# Reviewing a minibinder against a Bacteroides dUTPase

An isoleucine projecting from a short helix was the landmark of this site on deoxyuridine 5'-triphosphate nucleotidohydrolase (dUTPase) from Bacteroides thetaiotaomicron. All structures and binding effects described here were computed, and none is an experimental finding.

Target sequence: MNVQVINKSKHPLPAYATELSAGMDIRANLSEPITLAPLQRCLVPTGIYIALPQGFEAQVRPRSGLAIKKGITVLNSPGTIDADYRGEVCIILVNLSSEPFVIEDGERIAQMVIARHEQAVWQEVEVLDETERGAGGFGHTGRG

Starting 82-residue minibinder: DNEEEEEFLAFVDQMMSDMKEALDLFEDGEISTEELRAMVRNIEEKLEAFLAGLTDKELVFLLRIMWAHMLEDVEEAIAENQ

A model of the two together, with the target as the first chain:
Amino acid sequence: MNVQVINKSKHPLPAYATELSAGMDIRANLSEPITLAPLQRCLVPTGIYIALPQGFEAQVRPRSGLAIKKGITVLNSPGTIDADYRGEVCIILVNLSSEPFVIEDGERIAQMVIARHEQAVWQEVEVLDETERGAGGFGHTGRG
Amino acid sequence: DNEEEEEFLAFVDQMMSDMKEALDLFEDGEISTEELRAMVRNIEEKLEAFLAGLTDKELVFLLRIMWAHMLEDVEEAIAENQ
Repeated sequence: MNVQVINKSKHPLPAYATELSAGMDIRANLSEPITLAPLQRCLVPTGIYIALPQGFEAQVRPRSGLAIKKGITVLNSPGTIDADYRGEVCIILVNLSSEPFVIEDGERIAQMVIARHEQAVWQEVEVLDETERGAGGFGHTGRG
Repeated sequence: DNEEEEEFLAFVDQMMSDMKEALDLFEDGEISTEELRAMVRNIEEKLEAFLAGLTDKELVFLLRIMWAHMLEDVEEAIAENQ
């Protein structure tokens, strides 16, 4: 699908590694490296701004291997980007290891997955529709 | 506080080391998928015991997120070896 993007970074637009990839790699856009000390967190700018179509969100998650190899975690807030958000896409990193982690300009630090979502419209009832499972294995009194 | 943070960092270093060892053995073919899962479960037991002793709720939260990401890496390694 088409997604509007403004690239204010020094780097190429995010891209999928293969046609089968669910996420695209996101690069840090930094004027100088960030050294992330143990137990510190930082907000990493990307220089990327997007406008998602209605009904879609963007989810930010860590690049594979960062937790085990480097002790780095991506916090999920604001890990979900709603369709009406127009601010810069930013990555929140926290270092849980005892070693400093250096984030270089242009380094791939996370991935972004674009996903469809639904908003519920409640239909309030007094009795739920029955299924073969029903409320099944607990306290069921055997009504038909 | 500072003492709990030092204990936290030491635990994380050990957990990273234990997980790297488990994955290395698995990727080298020295242990099976079932043996890898058993090693990961043992690491999880140590994690839960350590978390039970922490008073800083933010450290508990952060370590649980880290663990979730580590489990994702384990499942990825299993899938690639299959």

That isoleucine, target Ile68, met binder Met19, Met70 and Asp73. Further along, target Leu96 lay against binder Phe8, Val12, Leu62 and Leu66's starting counterpart, a methionine. Helices 1 and 3 of the binder formed the interface. Each candidate was made by editing the working design, meaning the best binder so far, and was compared with it.

## 1. L9V and H69V

Binder Leu9, in helix 1, touched target Pro38, Leu39, Ser97 and Ser98, while His69, in helix 3, touched target Pro62 and Thr73. When L9V and H69V were introduced, predicted binding held steady, and neither edit was kept. Val9 lost target Pro38, and Val69 exchanged target Thr73 for Ala67, which binder Met66 no longer reached. The edits may have been individually harmless or may have offset each other.

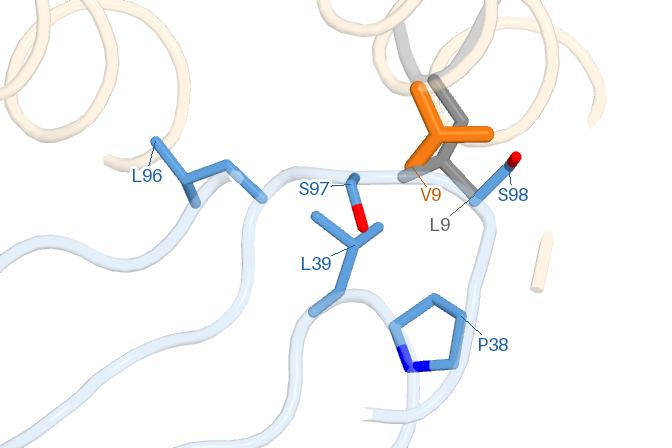
L9V, with the old side chain gray, the new one orange, and target Pro38, Leu39, Leu96, Ser97 and Ser98 blue. Throughout, dashed lines are the polar contacts of just the one model drawn; the text follows the consensus of the predictions, so the two can differ.

## 2. M66L

Binder Met66, in helix 3, rested against target Ala67, Gly71 and Leu96. M66L was evaluated, and the prediction was favorable, so it entered the working design. Leucine kept all three partners, while binder Leu23 reached target Ile68 and binder His69 gained a hydrogen bond to target Ser77. A less flexible side chain of similar size may have seated the helices better.

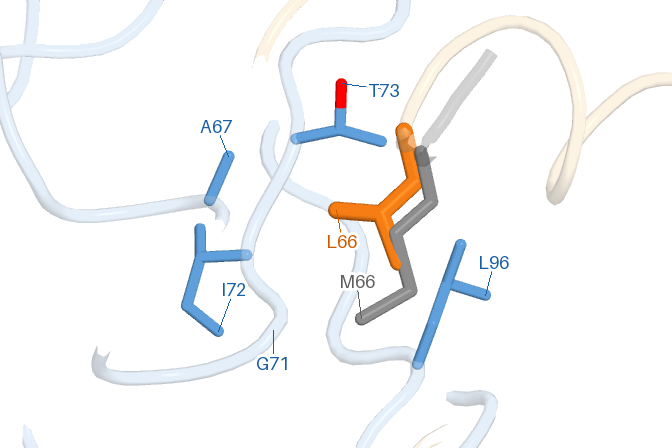
M66L beside target Ala67, Gly71, Thr73 and Leu96.

## 3. E5Y

Binder Glu5, early in helix 1, leaned on target Leu39. The edit considered was E5Y, which tended to worsen modelled binding and was dropped. Tyrosine touched the same leucine and found no further partner for its ring. The contacts did not explain the decline.

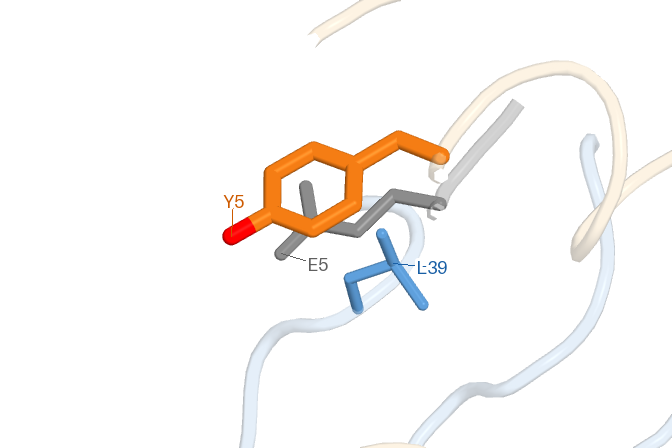
E5Y next to target Leu39.

## 4. L9G and L62T

L9G removed the side chain spanning target Pro38, Leu39, Ser97 and Ser98, and L62T replaced a helix 3 leucine lying on target Val94 and Leu96. Judged against the working design, the pair conferred diminished predicted binding and was discarded. Gly9 only grazed target Ser98, while Thr62 kept both partners. Lost packing, glycine's poor helix propensity or threonine's polarity could each have contributed.

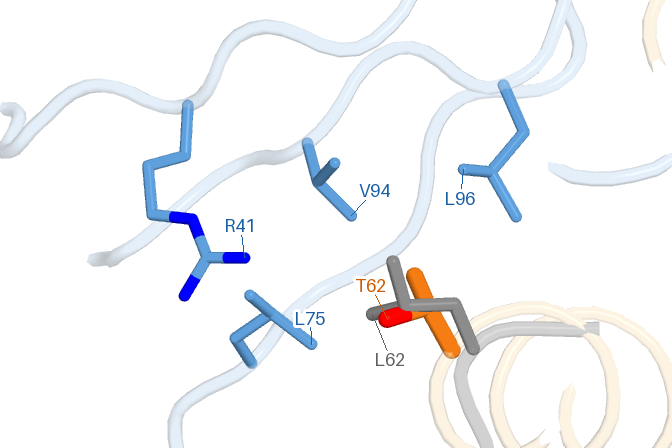
L62T among target Arg41, Leu75, Val94 and Leu96.

## 5. L66F

Binder Leu66 sat between target Ala67, Gly71 and Leu96. When L66F was introduced, computed binding declined, so leucine stayed. The ring added target Thr73, but binder Met16, Ile65 and Met70 lost their respective contacts with target Ser97, Thr73 and Ala67. Its bulk probably pushed neighboring side chains away from the surface.

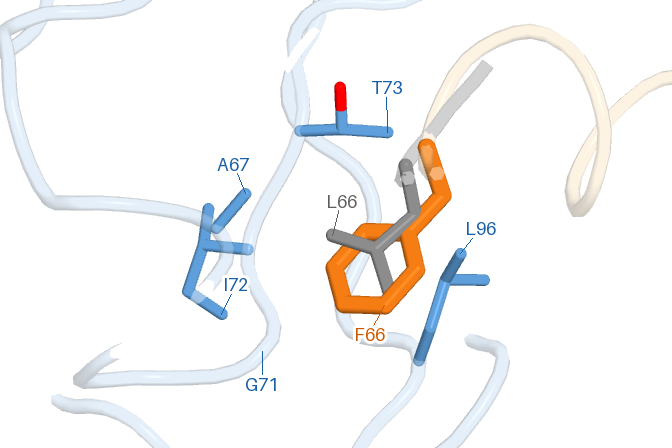
L66F with target Ala67, Gly71, Thr73 and Leu96.

## 6. F8D, E58Q and L66V

Binder Phe8, in helix 1, covered target Leu39 and Leu96. In helix 3, Glu58 formed a salt bridge with target Arg41, and Leu66 touched target Ala67, Gly71 and Leu96. F8D, E58Q and L66V were evaluated together, and the prediction was strongly unfavorable. No reliable binding pose emerged, and none was kept. Placing a charge against leucines, neutralizing the salt bridge and shortening Leu66 were all plausible causes, but could not be separated.

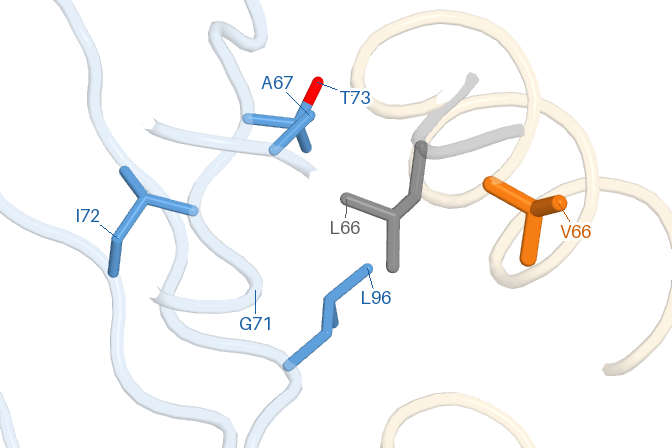
L66V laid onto the earlier design's pose, near target Ala67, Gly71 and Leu96.

## 7. L9A and M70V

Binder Leu9 contacted target Pro38, Leu39, Ser97 and Ser98, and Met70, in helix 3, lay across target Ala67 and Ile68. Considered together, L9A and M70V tended to worsen predicted binding sharply and were rejected. The binder could not be placed with confidence. Both edits shortened hydrophobic side chains, which may have loosened two separate patches at once.

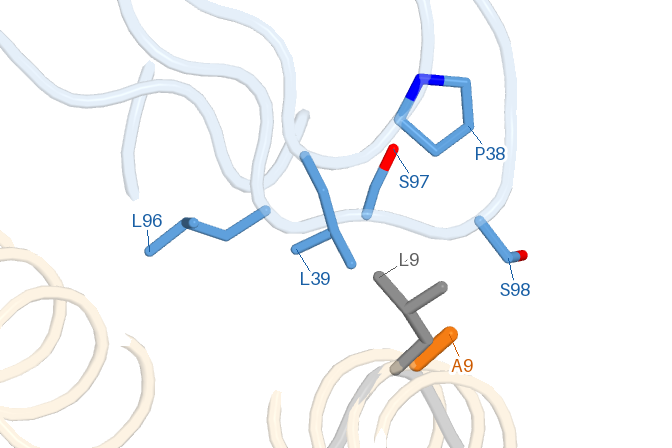
L9A near target Pro38, Leu39, Ser97 and Ser98.

## 8. M19W

Binder Met19, in helix 1, touched target Ile68. Judged against the working design, M19W conferred weaker modelled binding and was set aside. Tryptophan still met that isoleucine, and binder Asp73 gained contacts with target Gly65 and the Ile68 backbone. However, binder Met16 lost target Gly71 and Ser97, suggesting that the large indole disturbed packing one helical turn away.

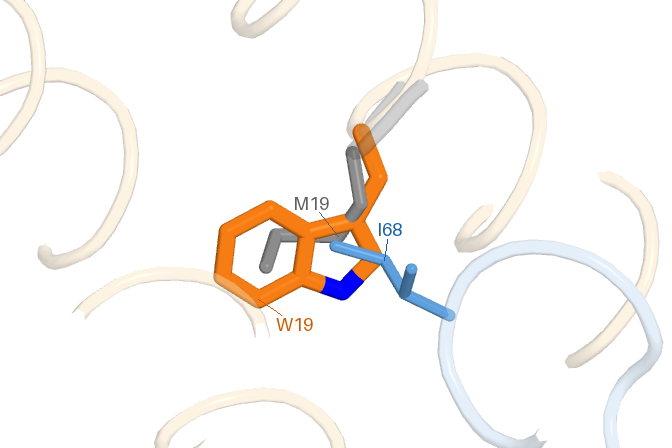
M19W against target Ile68.

## 9. M70L

This candidate changed only binder Met70, the partner of target Ala67 and Ile68. When M70L was introduced, predicted binding fell steeply, and methionine was retained. The model gave no dependable pose. Since leucine is also hydrophobic, the position probably needed methionine's unbranched reach. The same exchange had helped at binder position 66, so its value depended on the surroundings.

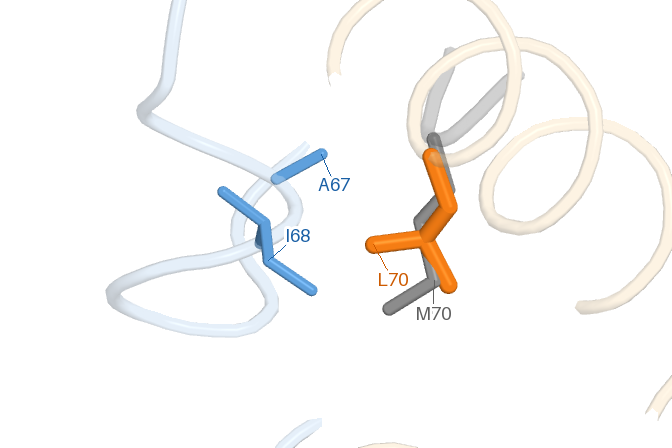
M70L beside target Ala67 and Ile68.

## 10. R41Y and M70R

The binder's own Arg41, in helix 2, had no stable target contact, whereas Met70 covered target Ala67 and Ile68. R41Y and M70R were evaluated, and the computed verdict was strongly unfavorable. The pose was uncertain, and both were dropped. Arginine offered length but likely brought charge onto a nonpolar patch, although an effect of R41Y on the binder's fold could not be excluded.

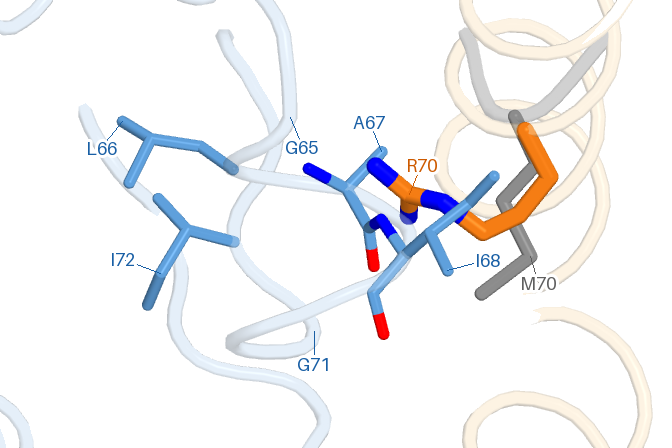
M70R laid onto the earlier design's pose, near target Gly65, Ala67, Ile68 and Gly71.

## 11. L59M and E72D

In binder helix 3, Leu59 only brushed target Leu39, and Glu72 scarcely reached target Arg61. The edits considered, L59M and E72D, tended to leave predicted binding alone and were not adopted. Neither new residue held a lasting target contact. Conservative changes at the rim probably had little to disrupt.

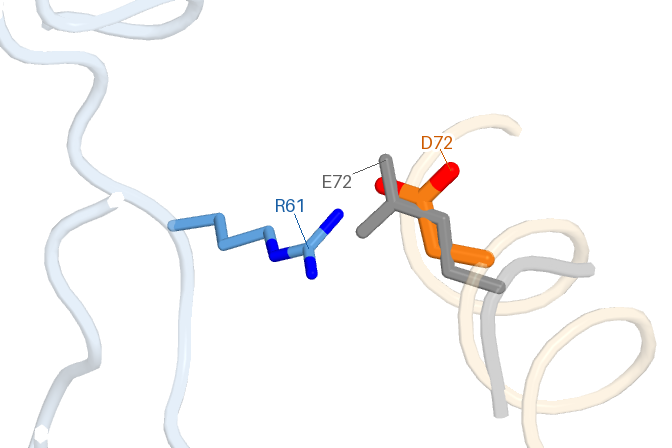
E72D near target Arg61.

## 12. E5N and H69A

Binder Glu5 touched target Leu39, while His69 rested on target Pro62 and hydrogen-bonded to target Thr73 and Ser77. Judged against the working design, E5N with H69A conferred improved predicted binding, and both were carried forward. Asn5 kept its leucine contact, and Ala69 only skimmed target Pro62, Ala67 and Thr73. Alanine favors helices, and histidine's hydrogen bonds may not have repaid the cost of burying a polar ring. Neither edit was tested alone, so the credit could not be assigned.

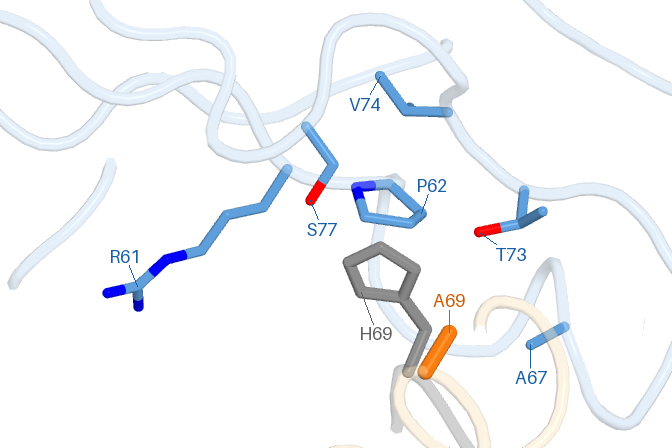
H69A among target Pro62, Ala67, Thr73 and Ser77.

## 13. L66V and A69L

Binder Leu66 now contacted target Ala67, Gly71, Thr73 and Leu96, and Ala69 lightly touched target Pro62, Ala67 and Thr73. When L66V and A69L were introduced, modelled binding declined severely, and neither was kept. No trustworthy pose was found. Valine may have underfilled one space while leucine crowded the next. Both candidates containing L66V had fared very poorly, though each included other edits.

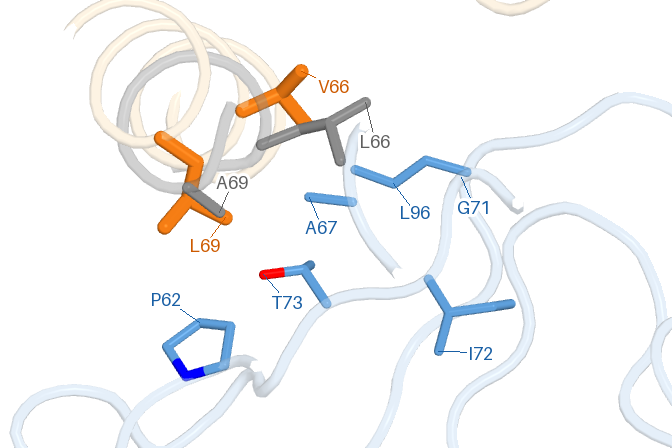
L66V and A69L with target Pro62, Ala67, Gly71, Thr73 and Leu96.

## 14. L59Q and L66A

Binder Leu59 had marginal contact with target Leu39, while Leu66 nestled among target Ala67, Gly71, Thr73 and Leu96. L59Q and L66A were evaluated, and the prediction was highly unfavorable, leaving the working design unchanged. Gln59 had no consistent partner, and Ala66 only grazed target Ala67, Thr73 and Leu96, although binder Phe61 gained target Leu75. A cavity at position 66 seemed the likelier cause, but it was not isolated.

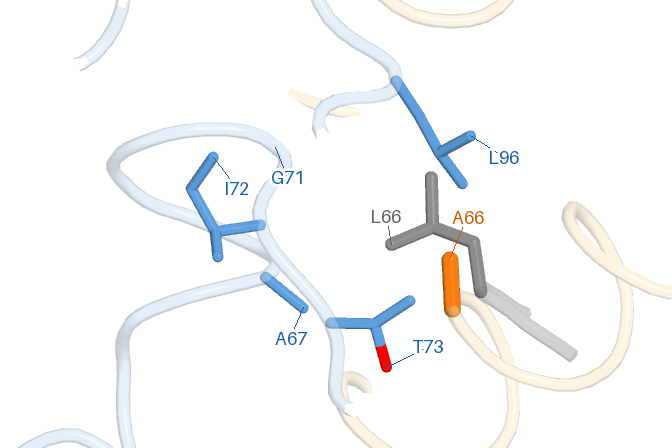
L66A facing target Ala67, Gly71, Thr73 and Leu96.

## 15. L9V, K20E and D73G

In binder helix 1, Leu9 touched target Pro38, Leu39, Ser97 and Ser98, and Lys20 brushed target Ile68. In helix 3, Asp73 lay against that isoleucine and hydrogen-bonded to the backbone of target Gly65. Considered together, L9V, K20E and D73G tended to improve predicted binding, and all were adopted.

Val9 gave up target Pro38, Glu20 packed against target Lys69, and Gly73 made only slight contact with target Ser64 and Ile68. Binder Ile65 shifted from target Thr73 to Ser77, and binder Glu72 gained a hydrogen bond to target Gln111. Glutamate may have complemented the lysine's charge, though no salt bridge appeared, and glycine may have eased crowding. Individual contributions remained unknown.

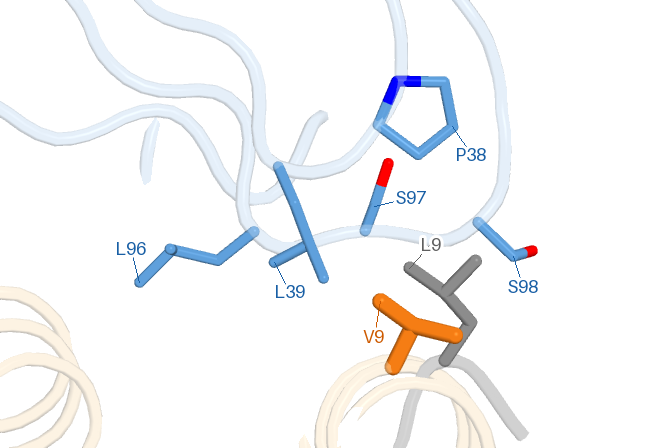
L9V alongside target Pro38, Leu39, Ser97 and Ser98.

## 16. D56N

Binder Asp56 lay in a loop without a persistent target contact. Judged against the working design, D56N conferred essentially no change in predicted binding and was not kept. Asparagine also found no partner, so the charge was probably too remote to matter.

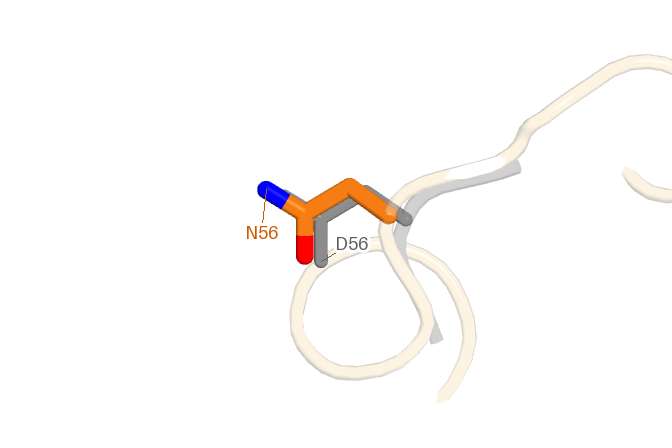
D56N, with no target residue close enough to be drawn.

## The final design and what the target favored

Candidate 15 was the best overall, with far better predicted binding than the start and a confidently modelled interface. It carried E5N, L9V, K20E, M66L, H69A and D73G.

Final sequence: DNEENEEFVAFVDQMMSDMEEALDLFEDGEISTEELRAMVRNIEEKLEAFLAGLTDKELVFLLRILWAAMLEGVEEAIAENQ

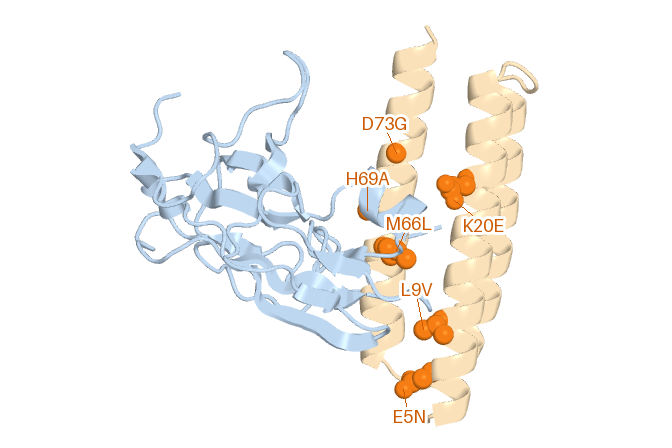
The final complex, with the target pale blue, the binder pale orange and side chains that differ from the start as orange spheres.

The predictions favored a hydrophobic face spanning two patches. Binder Phe8, Val9, Val12 and Leu62 covered the region around target Leu39, Val94 and Leu96, while binder Met16, Met19, Leu23 and Met70 surrounded target Ile68. Binder Leu66 bridged the patches. Single edits gave the clearest preferences: leucine over methionine or phenylalanine at 66, methionine over leucine at 70, and methionine over tryptophan at 19.

Polar contacts bordered this face, pairing binder Asp13, Glu58, Glu72 and Glu76 with target Ser98, Arg41, Gln111 and Ser64, respectively, though none was tested alone. Small residues at binder positions 69 and 73, asparagine at 5 and glutamate at 20 were favored only within combined edits.

Overall, the predictions favored keeping binder Leu66 and Met70 and avoiding aromatic replacements at 5, 19 and 66. On the less direct evidence of combined edits, they also discouraged shortening Leu66, shrinking position 9 below valine, or placing polar or charged side chains at 8, 62 and 70.